The target was a peroxiredoxin from Planctomycetia.

Target sequence: MNPNASLAPRDSLIPLGAQAPDFVLDTQTRGQTWRLSDHLKSGEAVLSFFPFAFTGVCTSEMQCITAELERLGDRQAQAVGISGDSGPALKAWADQLGLRHTLLSDAHRSVCRAYGLYWPELNVAWRGTVVVGANGRVRWAQKRQIPAAFNPDELLAALA

Starting binder sequence: PTPLEREKERLVALFYRDRDALVELARNLKSPEAKRAYEAKFEESEARFAQILDVIERIAAEQ

Predicted starting complex, target first:
């Protein structure tokens, strides 16, 4: 069953000001789900899309985002990582890293497609980050080249 | 499919096998031997991903 089957795909990155499509995905924790609209009641969401767990670039990016959010101290935004990896694969990767943030399994690729971050050549999410404000609208979005180093400055400014 | 597209498919299949191995190795990193096996596989996987990116760029350049 794909609870996100009705989401409309996009050909390009979701624009600033757009209504963020609501979705629900399994987390890396068996039996646990995560719904965007539930979490927006508590603040903003940082949706970090990436193609594959267990790659150096994606590992570095998630560690950087985690460290910067923890440094801020005030949890005005919740960061989640999203890829097409299975929950068990995400769990193993998170455990190896000591990563405490929620990771979401976009098994059907419906969510990355709806956010304009689908990579058709490999059938996975592209590398990008979308900040959704508590009002459900996109406040900031960035699609990054796969090998590019992650610079958190623009993300942190958007969270301000 | 073109010769580059066939090479991409071959590399992607091998890359998915690399990742399956990494998941299994990551379950049990208790010994120095297990840690070395994980690190060796991680390096192989990283090298293969770089090859895949290169092939994807070369395919795009032919179009």
């Amino acid at each position: 069953m794909n609870p996100n089957a009705s989401l409309a795909p996009r050909d390009s990155l979701i624009p600033l000001g757009a209504q963020a499509p609501d979705f629900v995905l399994d987390t890396q924790t068996r039996g646990q789900t995560w719904r965007l609209s539930d979490h927006l009641k508590s603040g903003e969401a940082v949706l970090s899309f990436f193609p594959f767990a267990f790659t150096g670039v994606c590992t570095s990016e998630m560690q950087c985002i985690t460290a910067e959010l923890e440094r801020l101290g005030d949890r005005q935004a919740q960061a989640v990582g999203i890829s097409g990896d299975s929950g068990p694969a995400l769990k193993a990767w998170a455990d190896q890293l000591g990563l405490r943030h929620t990771l979401l399994s976009d098994a059907h690729r419906s969510v990355c497609r709806a956010y304009g971050l689908y990579w058709p050549e490999l059938n996975v999410a592209w590398r990008g980050t979308v900040v959704v404000g508590a009002n459900g609208r996109v406040r900031w979005a960035q699609k990054r080249q796969i090998p590019a180093a992650f610079n958190p400055d623009e993300l942190l400014a958007a969270l301000a | 499919p073109t010769p580059l597209e066939r090479e991409k498919e071959r590399l992607v299949a091998l890359f998915y096998r690399d990742r399956d191995a990494l998941v299994e190795l990551a379950r049990n990193l208790k010994s120095p031997e297990a840690k070395r096996a994980y690190e060796a596989k991680f390096e192989e996987s990283e090298a293969r991903f770089a090859q895949i990116l290169d092939v994807i760029e070369r395919i795009a350049a032919e179009q």

Every structure and outcome described here was computed, and none was checked by experiment.

The first step was Glu46Asp, in the binder's second helix. The starting design had no reliable placement on the target, so no contacts could be assigned to Glu46. The change was predicted to improve binding greatly, and this design became the current lead. The binder now had a defined position, with Asp46 resting against the target's Thr55 and hydrogen bonding to the backbone of Gly56. Aspartate carries the same charge as glutamate on a side chain one methylene shorter, which probably held the carboxylate at a suitable distance from the target loop, with less flexibility to give up on binding.

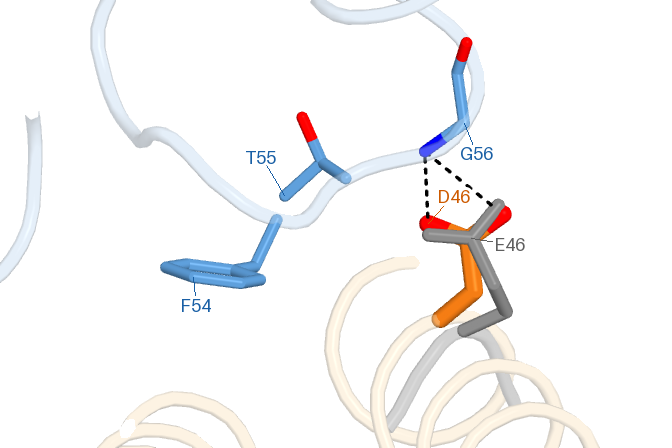
Glu46Asp beside the target's Phe54, Thr55 and Gly56, with the old side chain in gray, the new one in orange and target residues in blue. Here and below, any dashes link polar atoms that lie close in one sampled model; the text follows the consensus of the predictions, so the two can differ.

Next came Leu22Arg, in the first helix, where the leucine lay against the target's Phe54. The result was a large predicted loss, and the variant could not be placed on the target with confidence. Arginine brought a long, charged side chain to a spot where a compact hydrocarbon had covered an aromatic ring, and the cost of shielding that charge from water was a likely cause.

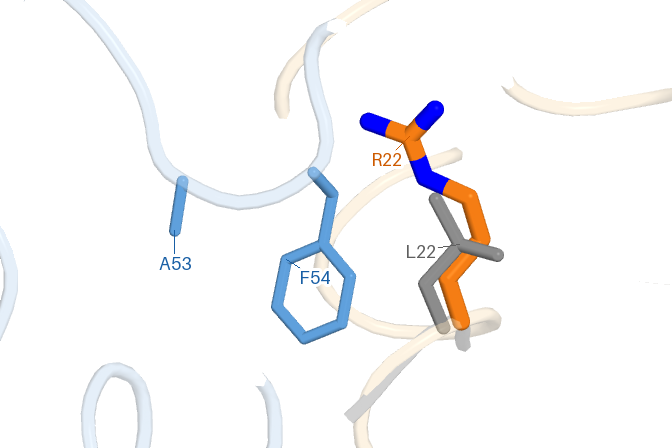
Leu22Arg with the target's Ala53 and Phe54.

Phe49Ile altered a second-helix residue whose ring was in contact with the target's Phe52, Thr55, Trp119 and Ile146. It was computed to be highly unfavorable, and no dependable model of the complex emerged. Isoleucine is hydrophobic too, but it is shorter and branches close to the backbone. It presumably could not span this largely nonpolar patch as the flat ring had.

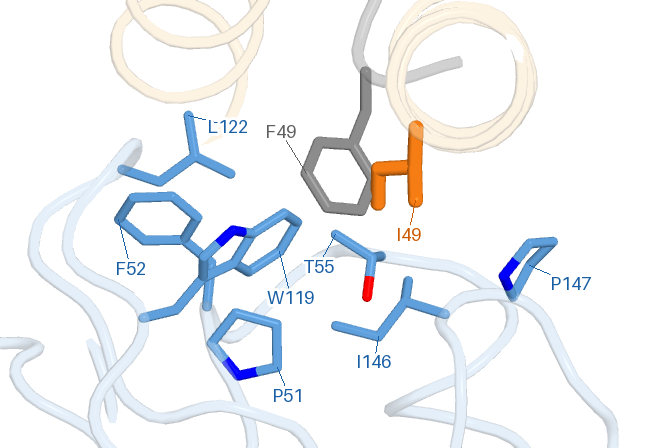
Phe49Ile among the target's Phe52, Thr55, Trp119 and Ile146.

Tyr38, earlier in the same helix, leaned on the target's Phe54 and Gln96 and formed a hydrogen bond with the latter. Tyr38Ile was predicted to impair binding. The isoleucine still touched Gln96, but it neither reached Phe54 nor had a polar group for the hydrogen bond. Tyrosine appeared to do two jobs here, supplying both an aromatic surface and a hydroxyl, and a small aliphatic side chain replaced neither.

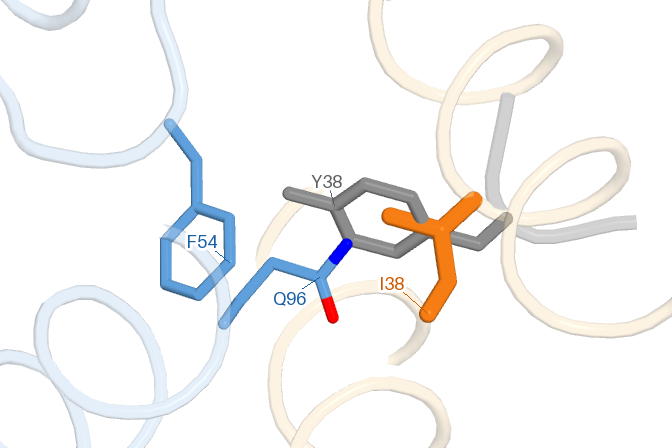
Tyr38Ile with the target's Phe54 and Gln96.

The following step, Leu22Phe, put an aromatic ring in place of the leucine that met the target's Phe54. This variant was expected to be a weaker binder. Phe22 kept the contact with Phe54, so the list of partners did not explain the loss. One possibility was that the larger, more rigid side chain fitted the available space less well.

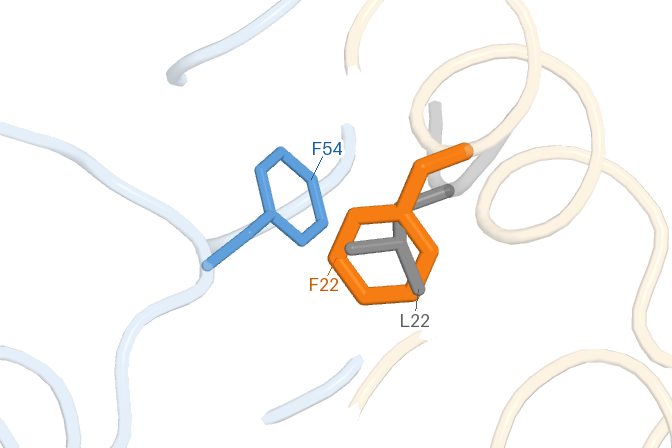
Leu22Phe next to the target's Phe54.

In Ile52Tyr, the residue replaced was a second-helix isoleucine that sat against the target's Leu122. The change was predicted to diminish binding sharply, and it left the binder's position uncertain. A modest aliphatic side chain is a natural partner for leucine, and the much longer phenol may have been hard to accommodate without shifting the helix.

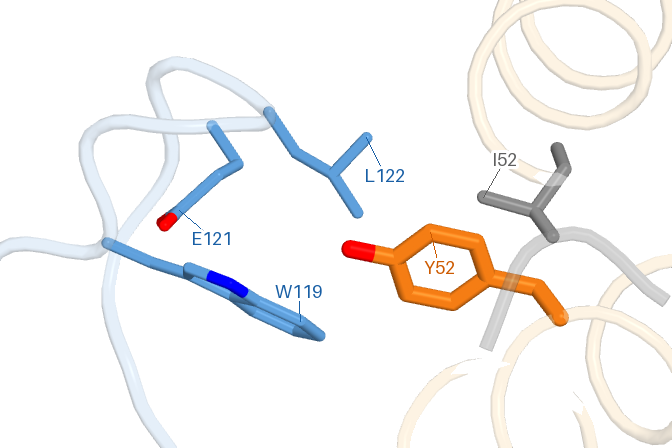
Ile52Tyr near the target's Trp119, Glu121 and Leu122.

Phe49Asn introduced a small amide where the ring had bridged the target's Phe52, Thr55, Trp119 and Ile146. A large predicted loss followed, again without a trustworthy bound structure. Asparagine offers little nonpolar surface and needs hydrogen-bonding partners, so it was probably mismatched to this patch in both size and chemistry.

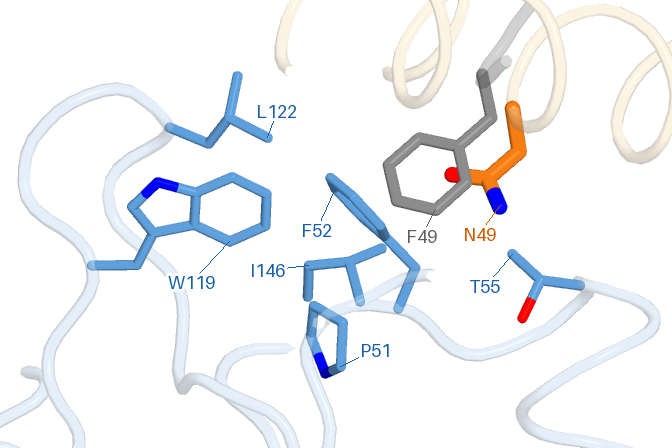
Phe49Asn among the target's Phe52, Thr55, Trp119 and Ile146.

With Tyr38Trp, a larger aromatic replaced the tyrosine that touched the target's Phe54 and hydrogen bonded to Gln96. This was computed to be unfavorable. Trp38 lay against both target residues, but the hydrogen bond was gone. Elsewhere the binder's Phe15 gained contact with Thr55, while its Ala26 came away from Phe54 and Ala92, and its Asp46 no longer rested on Thr55. The bulkier indole seemed to have disturbed the seating of the binder. Both replacements for Tyr38 had given up the bond to Gln96, which suggested that the hydroxyl mattered.

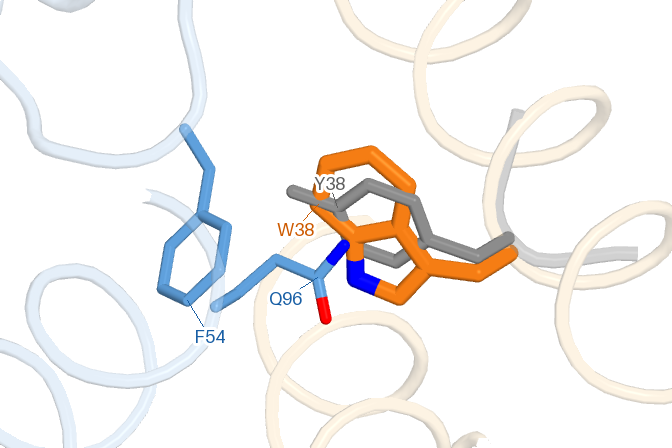
Tyr38Trp with the target's Phe54 and Gln96.

Ala50His concerned a second-helix position that had no persistent contact with the target. It was predicted to boost binding, and the variant took over as the current lead, carrying Asp46 with it. His50 made no lasting contact with the target either, so the contacts left the gain unexplained. An indirect effect on the helix or on the neighboring Phe49 was conceivable, but remained a conjecture.

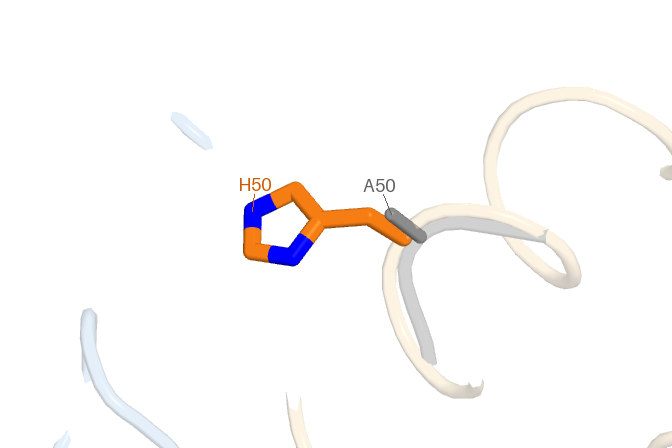
Ala50His, with no target residue close enough to be drawn.

In the first helix, Tyr16 lay against the target's Phe52 and hydrogen bonded to the backbone of Leu122. The step Tyr16Leu gave a predicted loss. Leu16 had no stable partner on the target, and the contact between the binder's Asp46 and the target's Thr55 also disappeared. Tyrosine had apparently been long enough to connect two separate loops of the target, using its ring for one and its hydroxyl for the other. Leucine lacked both the reach and the polar tip.

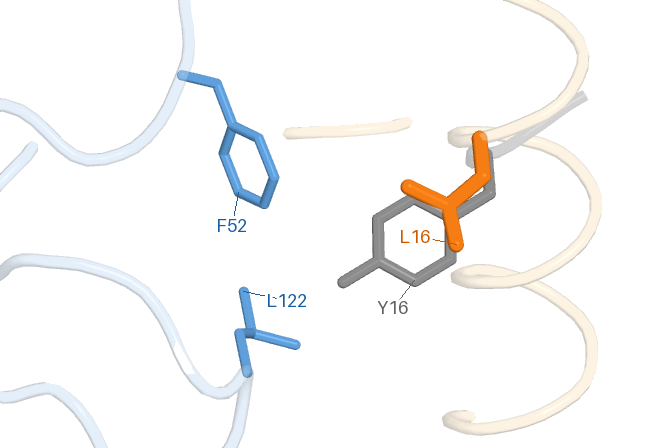
Tyr16Leu with the target's Phe52 and Leu122.

Arg19Gln, one helical turn along, replaced an arginine that touched the target's Phe52, hydrogen bonded to the backbone of Ala53 and formed a salt bridge with Asp85. The variant was expected to be a stronger binder and became the current lead, now containing Asp46, His50 and Gln19. Glutamine retained only the hydrogen bond to Ala53, so the gain could not be traced to any new contact at this position. A salt bridge does not always repay the cost of stripping water from its charges and fixing a long side chain in place, and the neutral amide may have satisfied the backbone more cheaply.

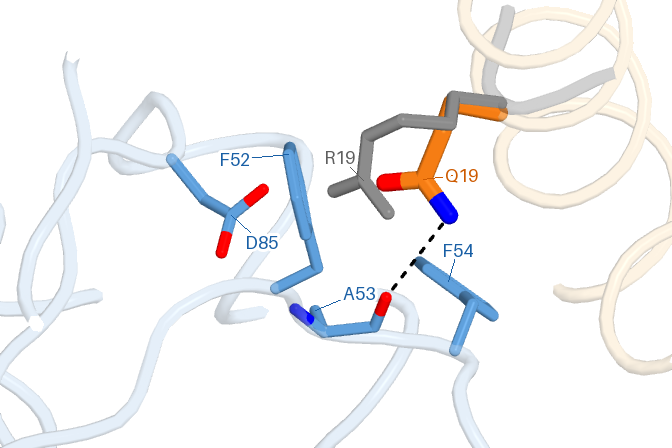
Arg19Gln with the target's Phe52, Ala53, Phe54 and Asp85.

Near the start of the first helix, Lys8 donated a hydrogen bond to the backbone of the target's Glu121. Lys8Leu was predicted to impair binding. Leu8 did not engage the target in any consistent way. A backbone carbonyl calls for a donor, and leucine, shorter and wholly nonpolar, could not supply one. The lysine's positive charge may also have been useful close to an acidic residue.

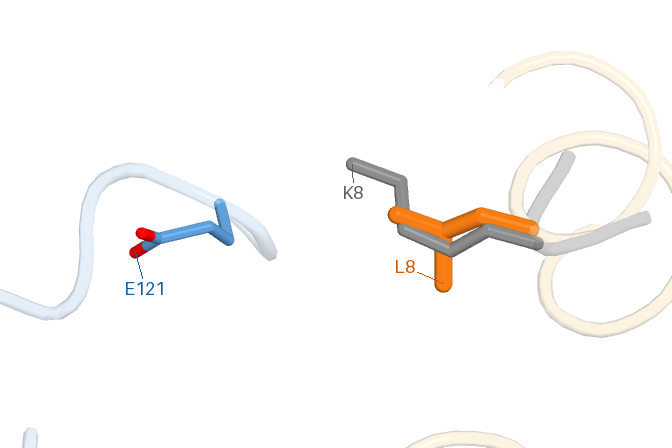
Lys8Leu next to the target's Glu121.

Leu22Val shortened the side chain that rested on the target's Phe54. The computed effect on binding was strongly unfavorable. Val22 still touched Phe54, but contacts shifted across the interface. The binder's Val12 and Tyr16 picked up interactions with the target's Leu122, while its Ala26 lost Ala92 and its Ile56 lost Glu121 and Leu122. Valine is smaller than leucine and less at home in a helix, and the binder may have tilted to keep it against the ring. Since a larger hydrophobic residue had also fared poorly, the position seemed to select for shape.

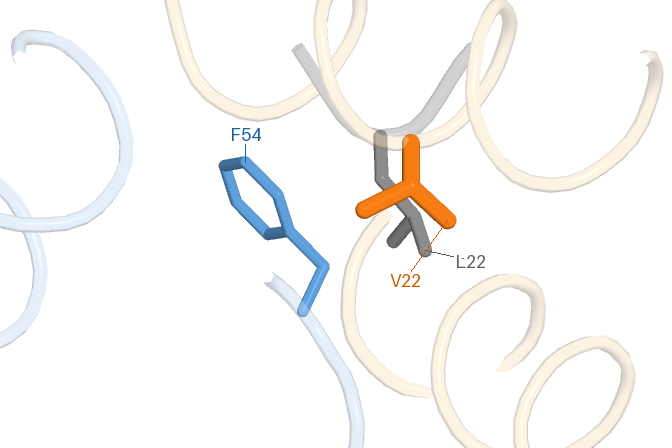
Leu22Val next to the target's Phe54.

Phe49Tyr added a hydroxyl to the ring that contacted the target's Phe52, Thr55, Trp119 and Ile146. It was predicted to diminish binding, though the loss was milder than those seen with isoleucine and asparagine. Tyr49 held on to Phe52 and Thr55 but not to Trp119 or Ile146, and the binder's Ile56 also parted from Trp119. Keeping the ring probably preserved some of the fit, while the hydroxyl added length and polarity where the target favored neither.

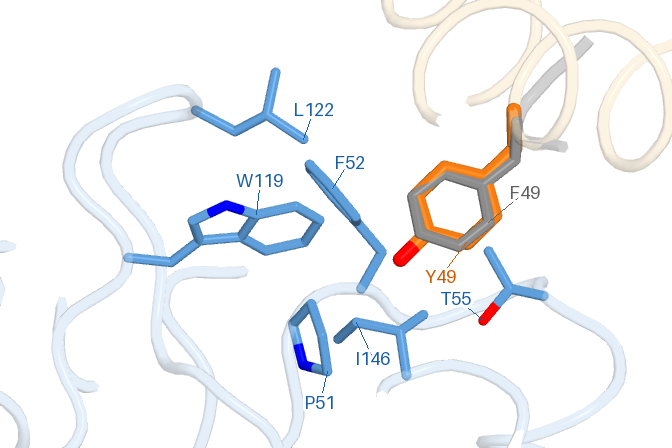
Phe49Tyr among the target's Phe52, Thr55, Trp119 and Ile146.

Phe49Ile was then tried in the presence of His50 and Gln19, with the phenylalanine still touching the target's Phe52, Thr55, Trp119 and Ile146. Once more the change was predicted to impair binding severely, and the complex could not be modelled reliably. The intervening gains had apparently done nothing to relieve the dependence on a ring at this position.

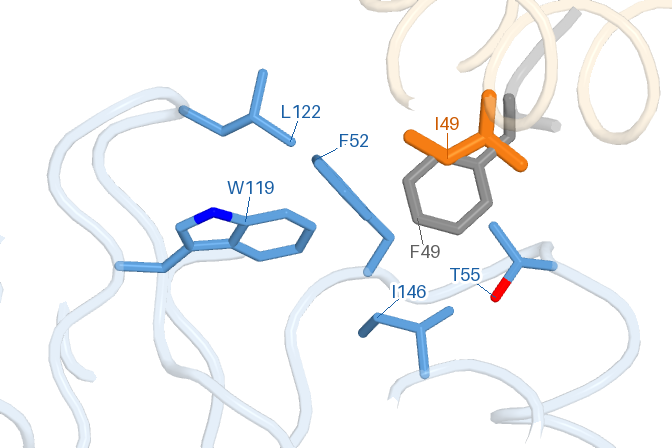
Phe49Ile with the target's Phe52, Thr55, Trp119, Leu122 and Ile146.

Leu22Phe was also repeated on the current lead, in which the leucine still met the target's Phe54. This time the variant was expected to be a much weaker binder. Phe22 touched Phe54, and new hydrogen bonds ran from the binder's Tyr16 to the target's Arg109 and from its Ser45 to the backbone of Phe54. However, the binder's Val23 and Ala26 both lost contact with Phe54, and its Tyr38 lost the hydrogen bond to Gln96. The extra bulk had plausibly pushed the neighboring side chains off the target's ring, at a cost that the new polar contacts did not recover.

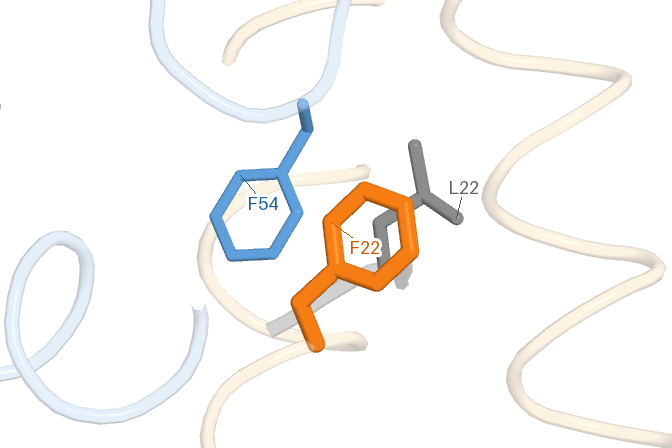
Leu22Phe beside the target's Phe54.

Ala26Met lengthened a first-helix residue whose methyl group sat against the target's Phe54 and Ala92. The outcome was a large predicted loss, with no convincing placement of the binder. When an alanine already touches its partners, the backbones are usually close together, and there was probably no room here for methionine.

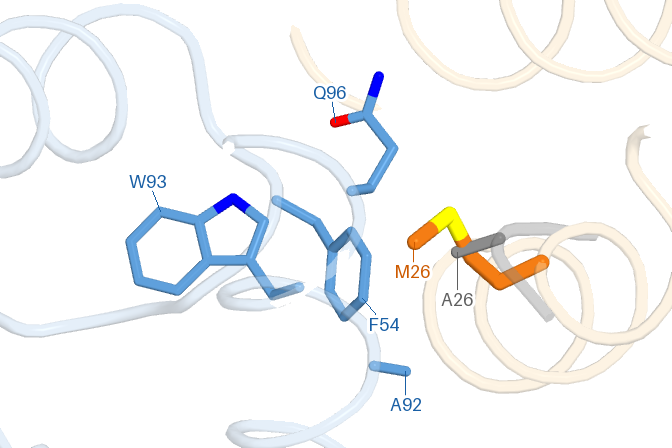
Ala26Met with the target's Phe54, Ala92, Trp93 and Gln96.

Ile52Tyr was revisited on the current lead, where the isoleucine again adjoined the target's Leu122. It was computed to be very unfavorable, although this time a bound structure was obtained. Tyr52 touched Trp119 and Leu122 and hydrogen bonded to Glu121, and the binder's Tyr16 formed a hydrogen bond to the backbone of Leu122. Meanwhile the binder's Phe49 lost Thr55, and its Ile56 lost Trp119 and Leu122. The tyrosine appeared to win its own contacts by displacing its neighbors, consistent with too much bulk for the site.

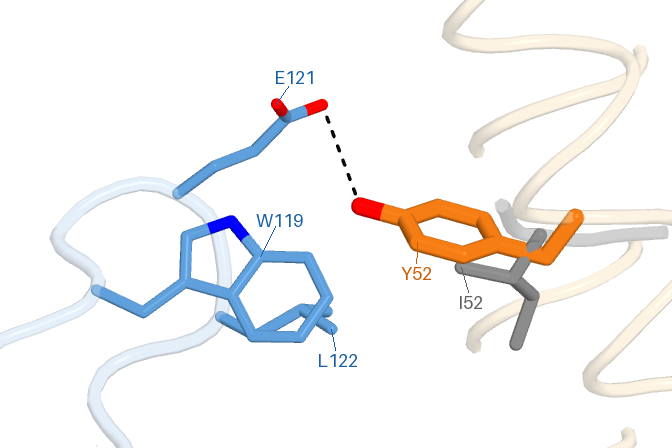
Ile52Tyr with the target's Trp119, Glu121 and Leu122.

Ile56Lys changed a residue toward the end of the second helix that nestled against the target's Trp119, Glu121 and Leu122. It was predicted to diminish binding greatly, and no credible bound arrangement was found. Although lysine might in principle have paired with Glu121, the isoleucine had been covering the nonpolar side chains of Trp119 and Leu122, and a flexible, charged residue was probably a poor substitute in that role.

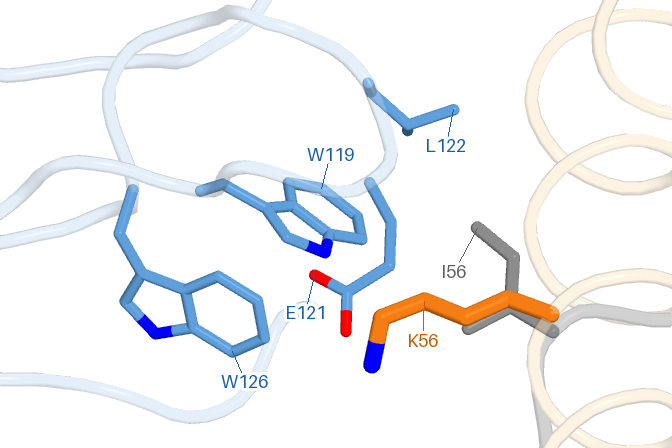
Ile56Lys with the target's Trp119, Glu121, Leu122 and Trp126.

The best design overall combined Glu46Asp, Ala50His and Arg19Gln. It had a confidently modelled interface and was expected to be a far stronger binder than the starting design.

Final binder sequence: PTPLEREKERLVALFYRDQDALVELARNLKSPEAKRAYEAKFEESDARFHQILDVIERIAAEQ

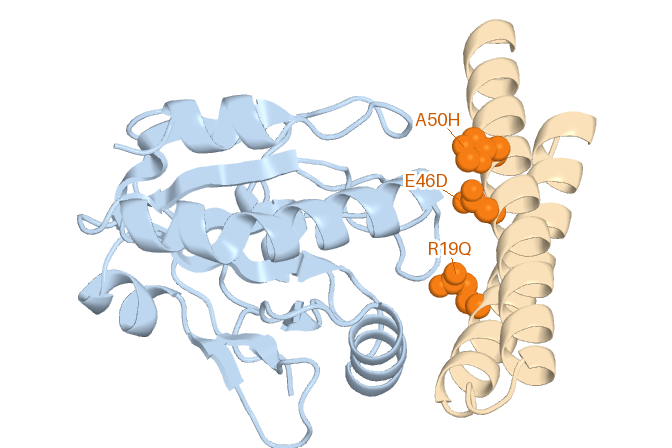
The whole final complex, with the target in pale blue, the binder in pale orange and the side chains that differ from the start as orange spheres.

For this target, the predictions favored closely fitted nonpolar side chains around two patches. The target's Phe54 was surrounded by the binder's Leu22, Val23, Ala26, Tyr38 and Phe42. Of those tested, position 22 did best with leucine, position 26 with the small alanine, and position 38 with a tyrosine that could also hydrogen bond to the target's Gln96. The other patch, formed by the target's Phe52, Trp119, Leu122 and Ile146, was covered by the binder's Phe15, Tyr16, Phe49, Ile52, Leu53 and Ile56. Here the models preferred an unsubstituted phenyl ring at 49, a long aromatic at 16 and compact aliphatic side chains at 52 and 56.

The favored polar residues reached the target's backbone: Asp46 to Gly56, Gln19 to Ala53 and Lys8 to Glu121. Histidine was preferred to alanine at 50, for reasons the contacts did not reveal. The predictions argued against charge at 22 or 56, added bulk at 22, 26, 38 or 52, and smaller side chains at 16, 22, 38 or 49. They also argued against pursuing extra hydrogen bonds at the expense of the existing nonpolar fit.